# Two helices against the loops of OARD1

Let's begin with an arginine. It sits in a surface loop of our target, the ADP-ribose glycohydrolase OARD1, and presents its positive charge to the second helix of a 92-residue minibinder. Every structure and outcome I describe is computed, and none has been measured.

Here is the target: MAGSPNEDSEGSRITYVKGDLFACPQTDSLVHCISEDCRMGAGIAVLFKKKFGGVQELLNQQKKSGEVAVLKRDGRYIYYLITKKRASHKPTYENLRKSLEAMKSHCLKNGVTDLSMPRIGCGLDRLQWENVSAIIEEVFEATDIRITVYTL

And here is the starting binder: MTEEEKEEVRQAISYFKEILEAERGSENMLEIHPQLKERYLQIAEDAGVDSSEAKKVLAKYGEALEAYNSKAIFLSFIDTLIAELNKIEAGL

Structure prediction before any mutation:
Amino acid sequence: MAGSPNEDSEGSRITYVKGDLFACPQTDSLVHCISEDCRMGAGIAVLFKKKFGGVQELLNQQKKSGEVAVLKRDGRYIYYLITKKRASHKPTYENLRKSLEAMKSHCLKNGVTDLSMPRIGCGLDRLQWENVSAIIEEVFEATDIRITVYTL
Amino acid sequence: MTEEEKEEVRQAISYFKEILEAERGSENMLEIHPQLKERYLQIAEDAGVDSSEAKKVLAKYGEALEAYNSKAIFLSFIDTLIAELNKIEAGL
């Protein structure tokens, strides 16, 4: 009973905010998707690289598609969902789900209660947000973790 | 390059062409342009194309789009990328 996941999980656990992801509360952990090669050459990944560095630290973790790489910065975690082998490849919903499960496990082990993210997987790689958000809701259903999605 | 690596590049090219066709209708040309450039550079690198040659392709259009914010220039950039991808694919 104590420590049960959010009991009204039938409602959306995702809150949407129009604004700059990096203006989120400093206590929120952050999430975005990258490839195994950690290239981070365009889009929001460039901003993550500029703000948090750590490219070699991420490469040293040797994470594969379906896993998650993690940096700890300023008392919070920065999650890098590994959804494809190369930056030019197409991600899959299967790998996205697996990487979200890995992230959830890390959150629960480490006491993360708040995640802020963009519409992951939906930029140039064209995953559909309807499907991505449904996966997020399913993966985090039994948790008390709050998720905020930032849109411009 | 192994045959497996060549096939991965062919699939990445096919996928990127689909993206390029969809982005012809983009209303966010300035935001999208750097992402298309970076995706092209990744494919060229994976295919073994010399970095300086790949960057020459991009230099023709990138600055002009930023200076003029022109749909015609953006569509020409898309066409150029598709033509270059076809050349890369043919050489695999």

Our arginine is target R39, and the site around it consists of loops, including G41 to G43, K84 to K90 and L124 to R126. The binder has an R39 too, so I'll always say whose I mean. Changes are always in the binder, and each variant is compared with the parent sequence, meaning the best design up to that point.

## Along helix 2

We start with Q35F, replacing a helix 2 glutamine that rests against target A42 and G43. Introduced into this binder, it is a large setback for predicted binding. The phenylalanine keeps target A42 and reaches L124, but leaves G43, and binder Y15 loses a hydrogen bond to target D125. Perhaps the rigid ring shifts how the binder sits.

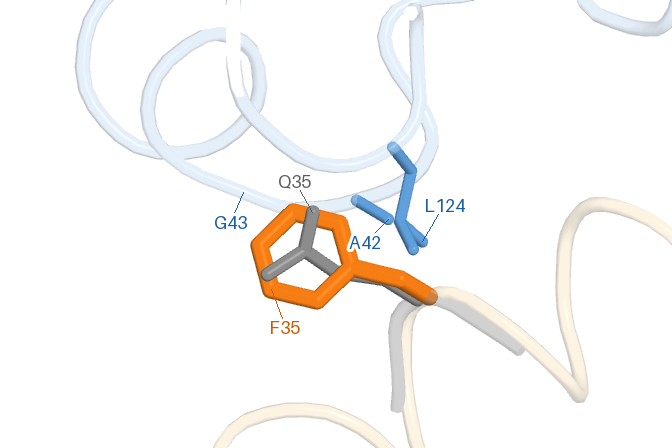
Q35F beside target A42, G43 and L124, with the old side chain in gray, the new one in orange and target residues in blue. Only one of the repeated predictions is pictured each time, with dashes for its possible hydrogen bonds; a bond that most other predictions lack is treated as absent in the text.

Farther along is E45V, at a glutamate that forms a salt bridge with target R39. Our calculations indicate that it strongly disfavors complex formation. Valine makes no lasting contact with the target, and new packing between binder D46 and target R86 evidently cannot make up for the missing charge pair.

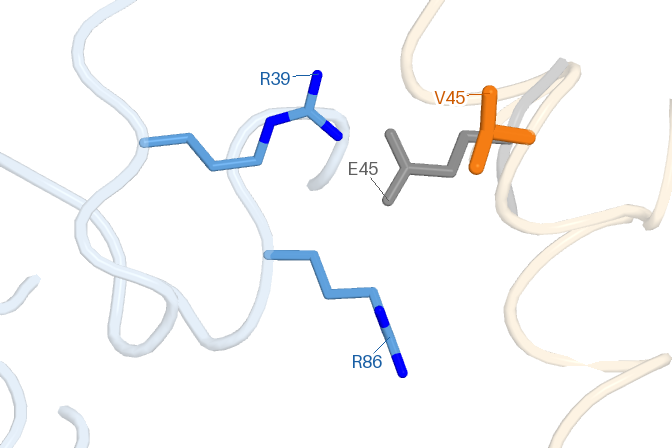
E45V with target R39 and R86.

E45Q takes the same salt-bridging glutamate and makes it an amide. By prediction, this is a much worse binder. Glutamine has nearly the same shape and still hydrogen-bonds to target R39, so the two variants together suggest that the negative charge is what counts here.

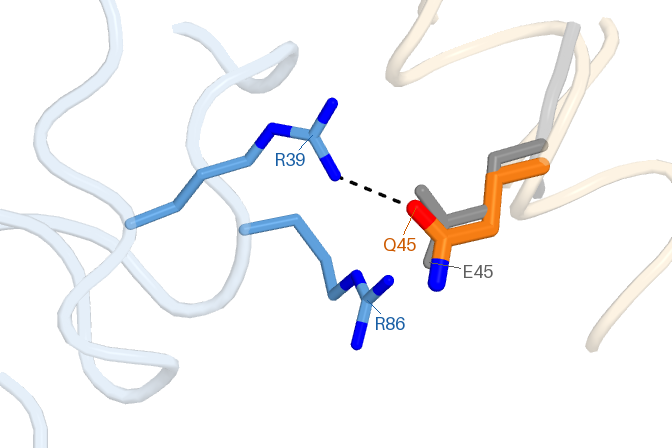
E45Q near target R39 and R86.

## The face toward target A87 to K90

Now take Y15F/Q42F. On helix 1, Y15 lies against target H89 and K90 and hydrogen-bonds to D125, including its backbone. On helix 2, Q42 hydrogen-bonds to target R39 and packs against it, A87 and S88. If both changes are made, the binder is expected to bind better, and this becomes the parent sequence.

F15 trades the hydrogen bonds for packing across target H89, K90, D125 and R126, while F42 lies on target R39 and A87. Nearby, binder I19 reaches target R126 and binder E23 leaves L124, and binder D46 takes over from E38 in pairing with target R39. Broader packing at position 15 may help, but we cannot divide the credit between the changes.

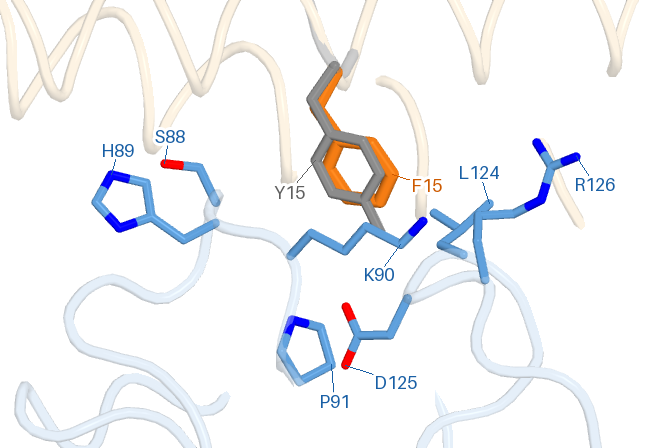
Y15F among target S88, H89, K90, P91, L124, D125 and R126.

F15V puts a short, branched side chain where that ring spans target H89, K90, D125 and R126. The predicted outcome, against the new parent, is a heavy loss. Valine has no steady hold on the target, binder E8 slips off target H89, and binder A12 and I43 both leave S88. Binder E45 and D46 pick up contacts, but the ring seems to have been seating this whole face.

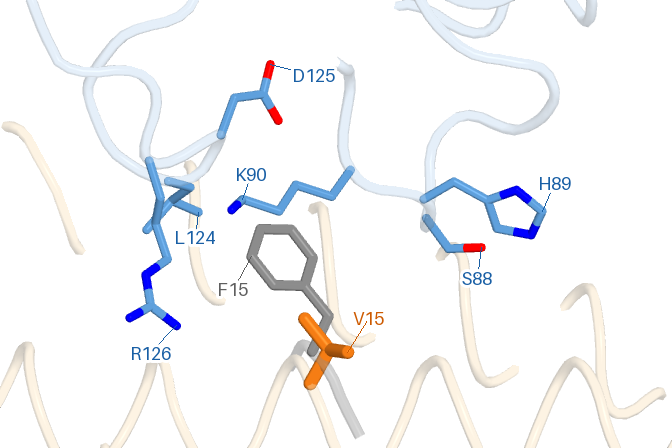
F15V with target S88 to K90 and L124 to R126.

Next comes R39Y/D46L, both on helix 2. The binder's R39 pairs with target D125 and touches S88, close to the like charge of K84, while its D46 pairs with target R39 and R86. Predicted affinity drops sharply. The calculation finds no reliable placement for the binder, so there are no new contacts to read. Removing salt bridges at both positions is a plausible cause, though either change could be responsible.

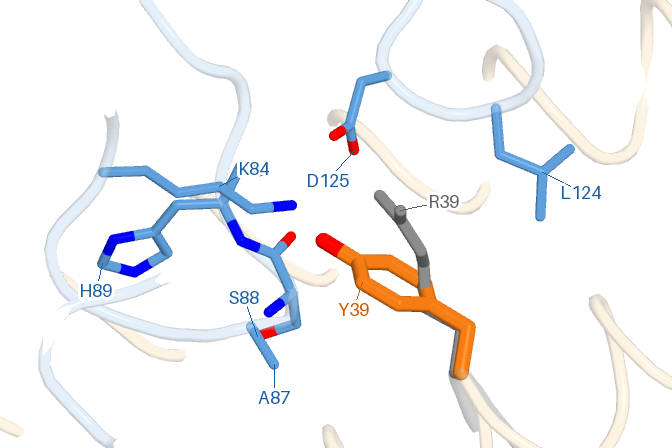
R39Y, laid onto the earlier design's pose, with target K84, A87, S88, H89, L124 and D125.

F42A removes the ring that lies on target R39 and A87. In this binder, it is a predicted improvement, and we carry it forward. Alanine touches only target R39, which regains its salt bridge with binder E38 and gives up the one with D46. My inference is that a small side chain leaves the arginine room to settle among its acidic partners.

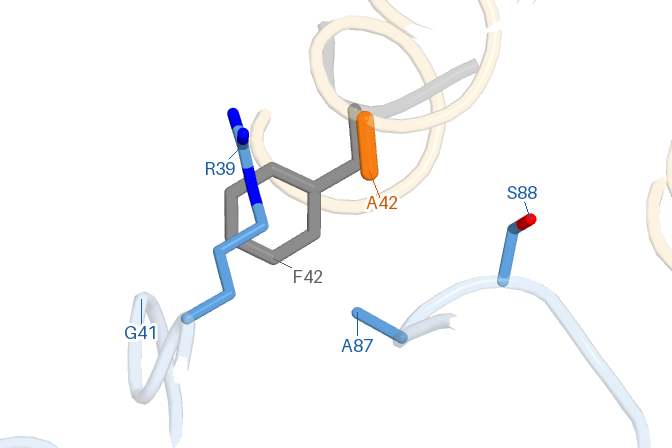
F42A beside target R39, G41, A87 and S88.

## Around target L124 and R126

I32Y changes a helix 2 isoleucine that now leans on target L124. The calculations indicate that it disfavors the complex. Tyrosine touches the same leucine, so the contacts offer no clear explanation, although a compact aliphatic group may simply fit better.

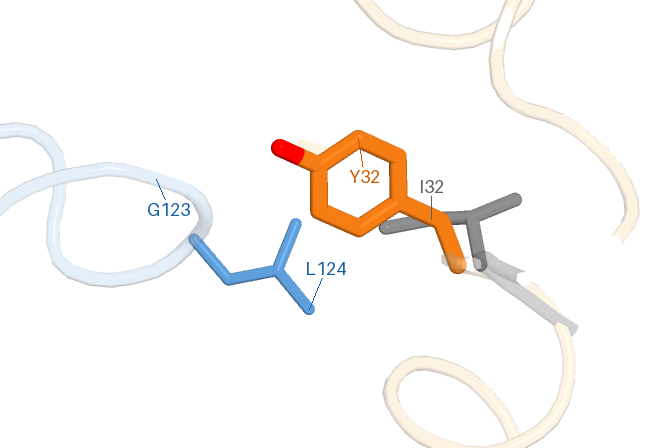
I32Y with target G123 and L124.

On helix 1, E23Y replaces a glutamate that forms a salt bridge with target R126. For predicted binding, this is probably a neutral change, and the parent stays. The tyrosine packs against target L124 instead, while binder I32 loses touch with that leucine. The gained and lost interactions may roughly cancel.

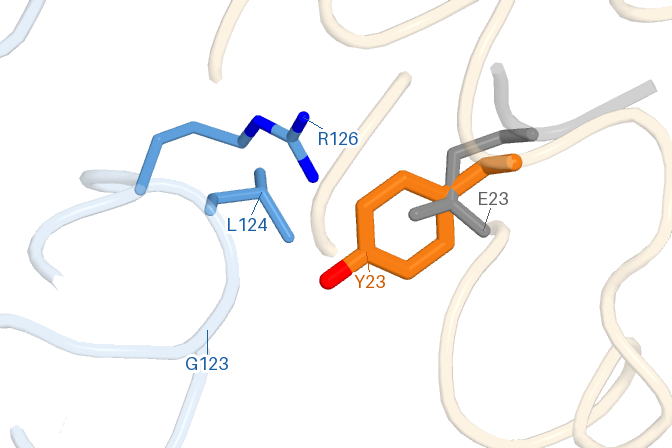
E23Y near target G123, L124 and R126.

One turn back, I19P alters an isoleucine that contacts both target L124 and R126. With this change, the binder is expected to bind less well. Proline retains only R126, and binder E23 loses its salt bridge to that residue, though binder D46 gains a hydrogen bond to target S88. Proline cannot donate a backbone hydrogen bond, so a disturbed helix may compound the lost packing.

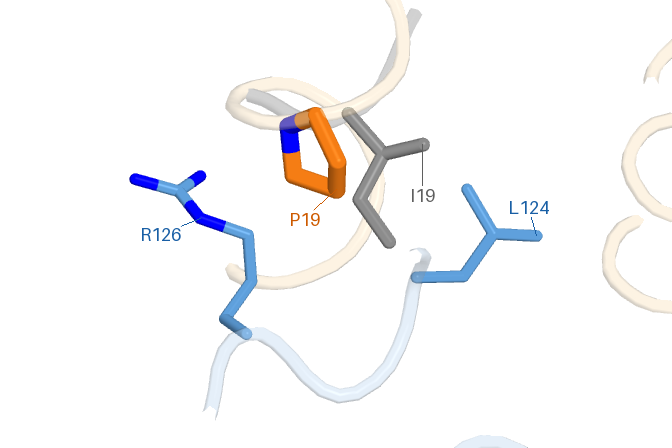
I19P against target L124 and R126.

## Beside target R39 to G43

Back on helix 2, consider E38A. The glutamate pairs with target R39 and lies against target G41 and A42. The computed outcome for binding is a loss. Alanine keeps only the contact with target A42, so the likely cost is the salt bridge together with some packing.

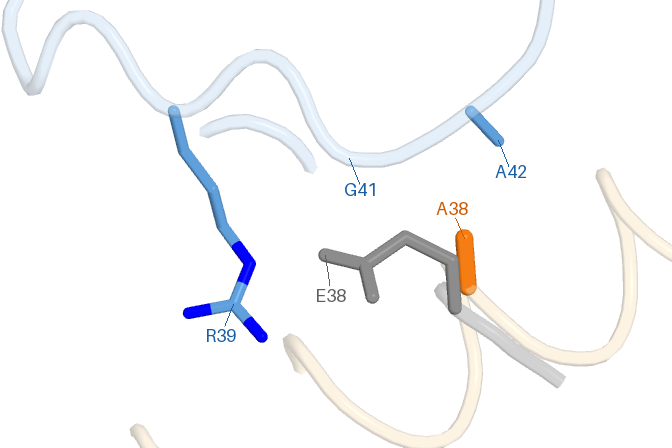
E38A with target R39, G41 and A42.

E38D shortens that same glutamate, with its bridge to target R39, by one methylene. Predicted affinity goes up, and this is our new parent sequence. Aspartate keeps the salt bridge and the packing on target G41 and A42, so the contacts alone do not explain the gain. A shorter side chain may give up less freedom when it is held in place.

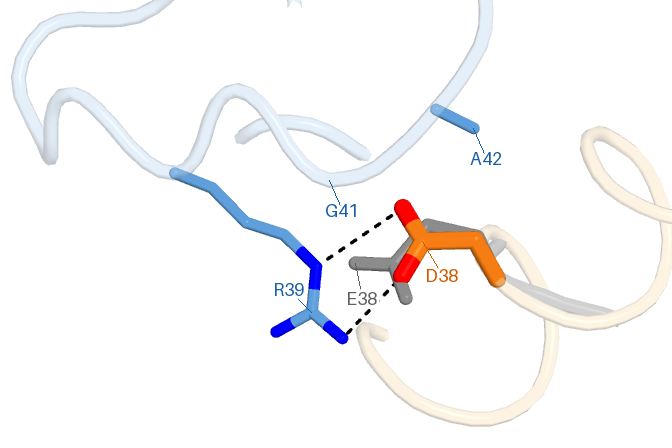
E38D beside target R39, G41 and A42.

Q35F/D38E combines two residues we have seen. In this parent, Q35 touches target A42, G43 and L124, and D38 engages target R39, G41 and A42. Introduced together, the changes are a setback for modelled binding. Both new residues keep the same partners, while binder D46 comes close to the like charge of target D37. Each residue fared worse than its alternative earlier, so both may contribute.

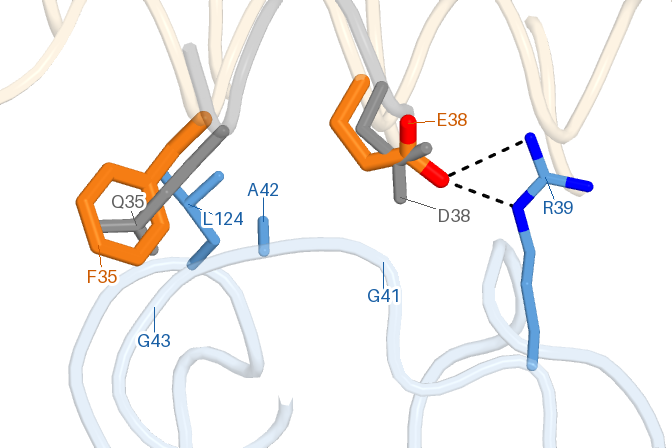
Q35F/D38E with target R39, G41, A42, G43 and L124.

## Between target K84 and D125

R39M changes the binder's arginine, which bridges to target D125, packs against S88 and L124, and sits near K84. Our calculations indicate that it disfavors binding. Methionine preserves the packing and removes the like charge next to K84, but offers nothing to D125. Losing the polar interaction seems to outweigh that relief.

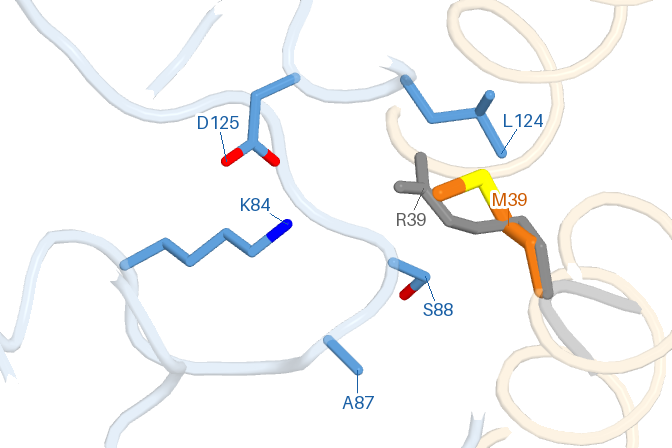
Binder R39M among target K84, A87, S88, L124 and D125.

R39H replaces the same D125-bridging arginine with a shorter, polar ring. The prediction is a binder of about equal strength, so we keep the parent. Histidine loses target D125 and L124, but packs on S88 and hydrogen-bonds to its backbone, and binder D46 also hydrogen-bonds to S88. The salt bridge therefore looks replaceable when other polar contacts stand in for it.

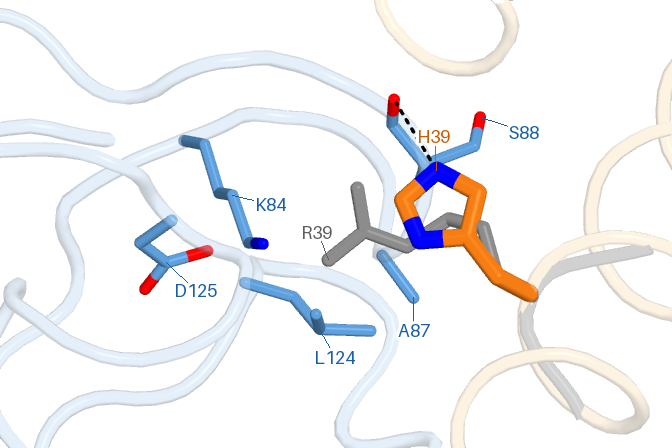
Binder R39H with target K84, A87, S88, L124 and D125.

## Across both helices

D38N converts the aspartate that pairs with target R39 and rests on target G41 and A42 into an amide. If we make it, binding is expected to be far weaker. Asparagine is left with a hydrogen bond to the backbone of target G41, and a new bridge from binder D46 to target R39 does not rescue it. As at position 45, matching the shape without the charge appears insufficient.

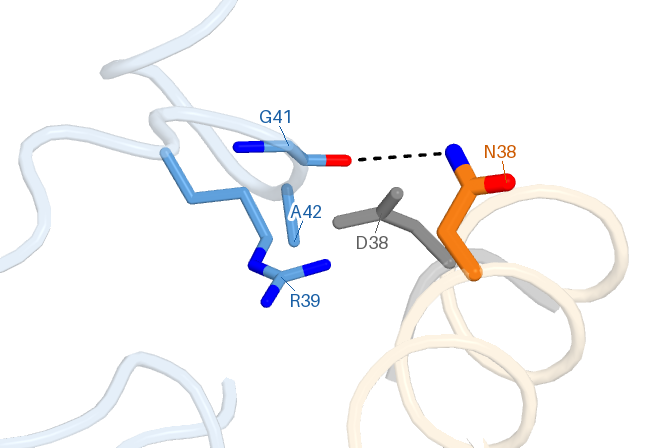
D38N near target R39, G41 and A42.

On helix 1, we have F15Q/I19F. F15 covers target H89, K90, D125 and R126, and I19 contacts target L124 and R126. The predicted result is a large loss. Q15 touches only K90, while F19 keeps the isoleucine's partners and adds target G123. Binder E23 loses its bridge to target R126 and binder I43 leaves S88, although binder D46 gains a hydrogen bond there. Given F15V, I suspect the missing ring at 15, but this pair does not isolate it.

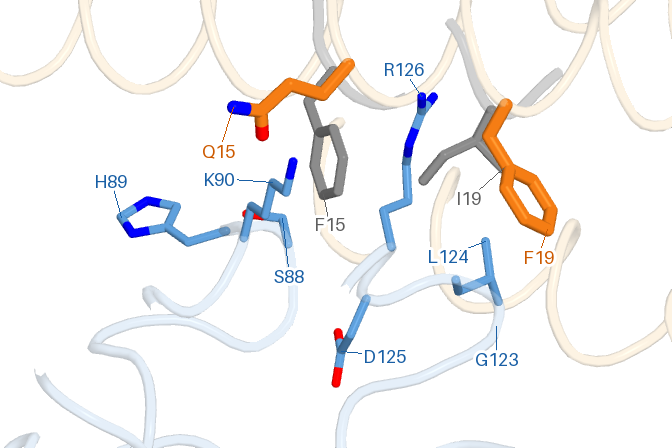
F15Q/I19F with target S88 to K90 and G123 to R126.

A42R replaces the binder's alanine that touches target R39. Computed affinity falls steeply. The new arginine reaches target A87, and binder D46 hydrogen-bonds to target S88, but a positive charge now sits beside target R39, whose bridge to binder D38 disappears. Repulsion and crowding probably both interfere with that pairing.

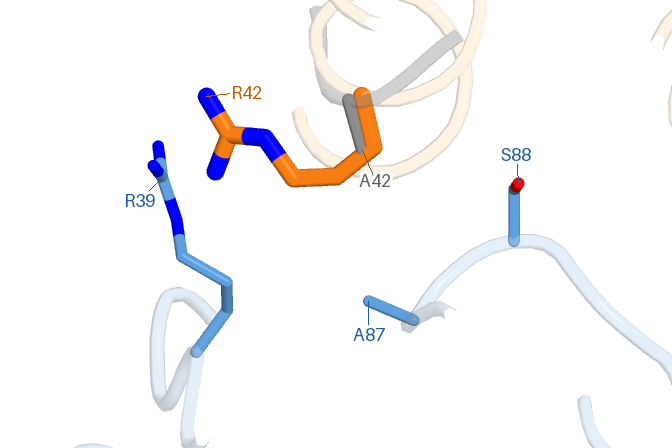
Binder A42R beside target R39, A87 and S88.

## What this target wants

The best design overall carries Y15F/E38D/Q42A relative to the start. It is predicted to bind far better than the starting binder, with a confidently modelled interface.

Its sequence is: MTEEEKEEVRQAISFFKEILEAERGSENMLEIHPQLKDRYLAIAEDAGVDSSEAKKVLAKYGEALEAYNSKAIFLSFIDTLIAELNKIEAGL

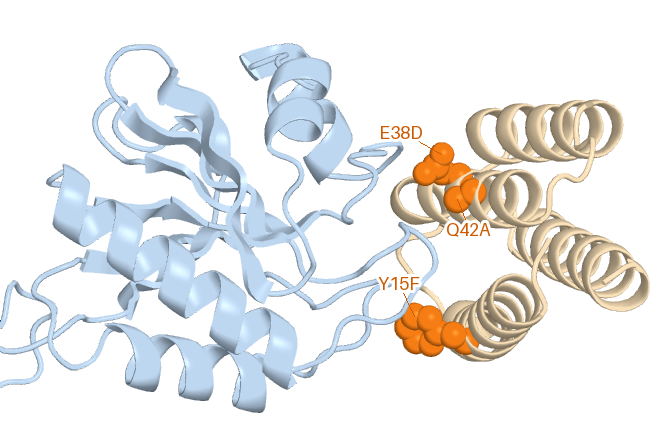
The whole final complex, with the target in pale blue, the binder in pale orange and the side chains that differ from the start as orange spheres.

Above all, the predictions favor negative charge around target R39. That means aspartate at binder position 38, in preference to glutamate, and glutamate at 45, with a small alanine between them at 42. Amides are poor substitutes for those acids, and arginine at 42 is one to avoid.

They also favor an aromatic ring at binder position 15, lying across target H89, K90, D125 and R126. Around target L124, they prefer isoleucine to proline at 19 and to tyrosine at 32, and glutamine to phenylalanine at 35.

There is more latitude at binder position 23, where glutamate and tyrosine fare alike, and at 39, where arginine or histidine serves better than methionine. Binder E8 and D46 also pair with target K85 and R86 in the final model, but neither is changed on its own, so their individual value remains open.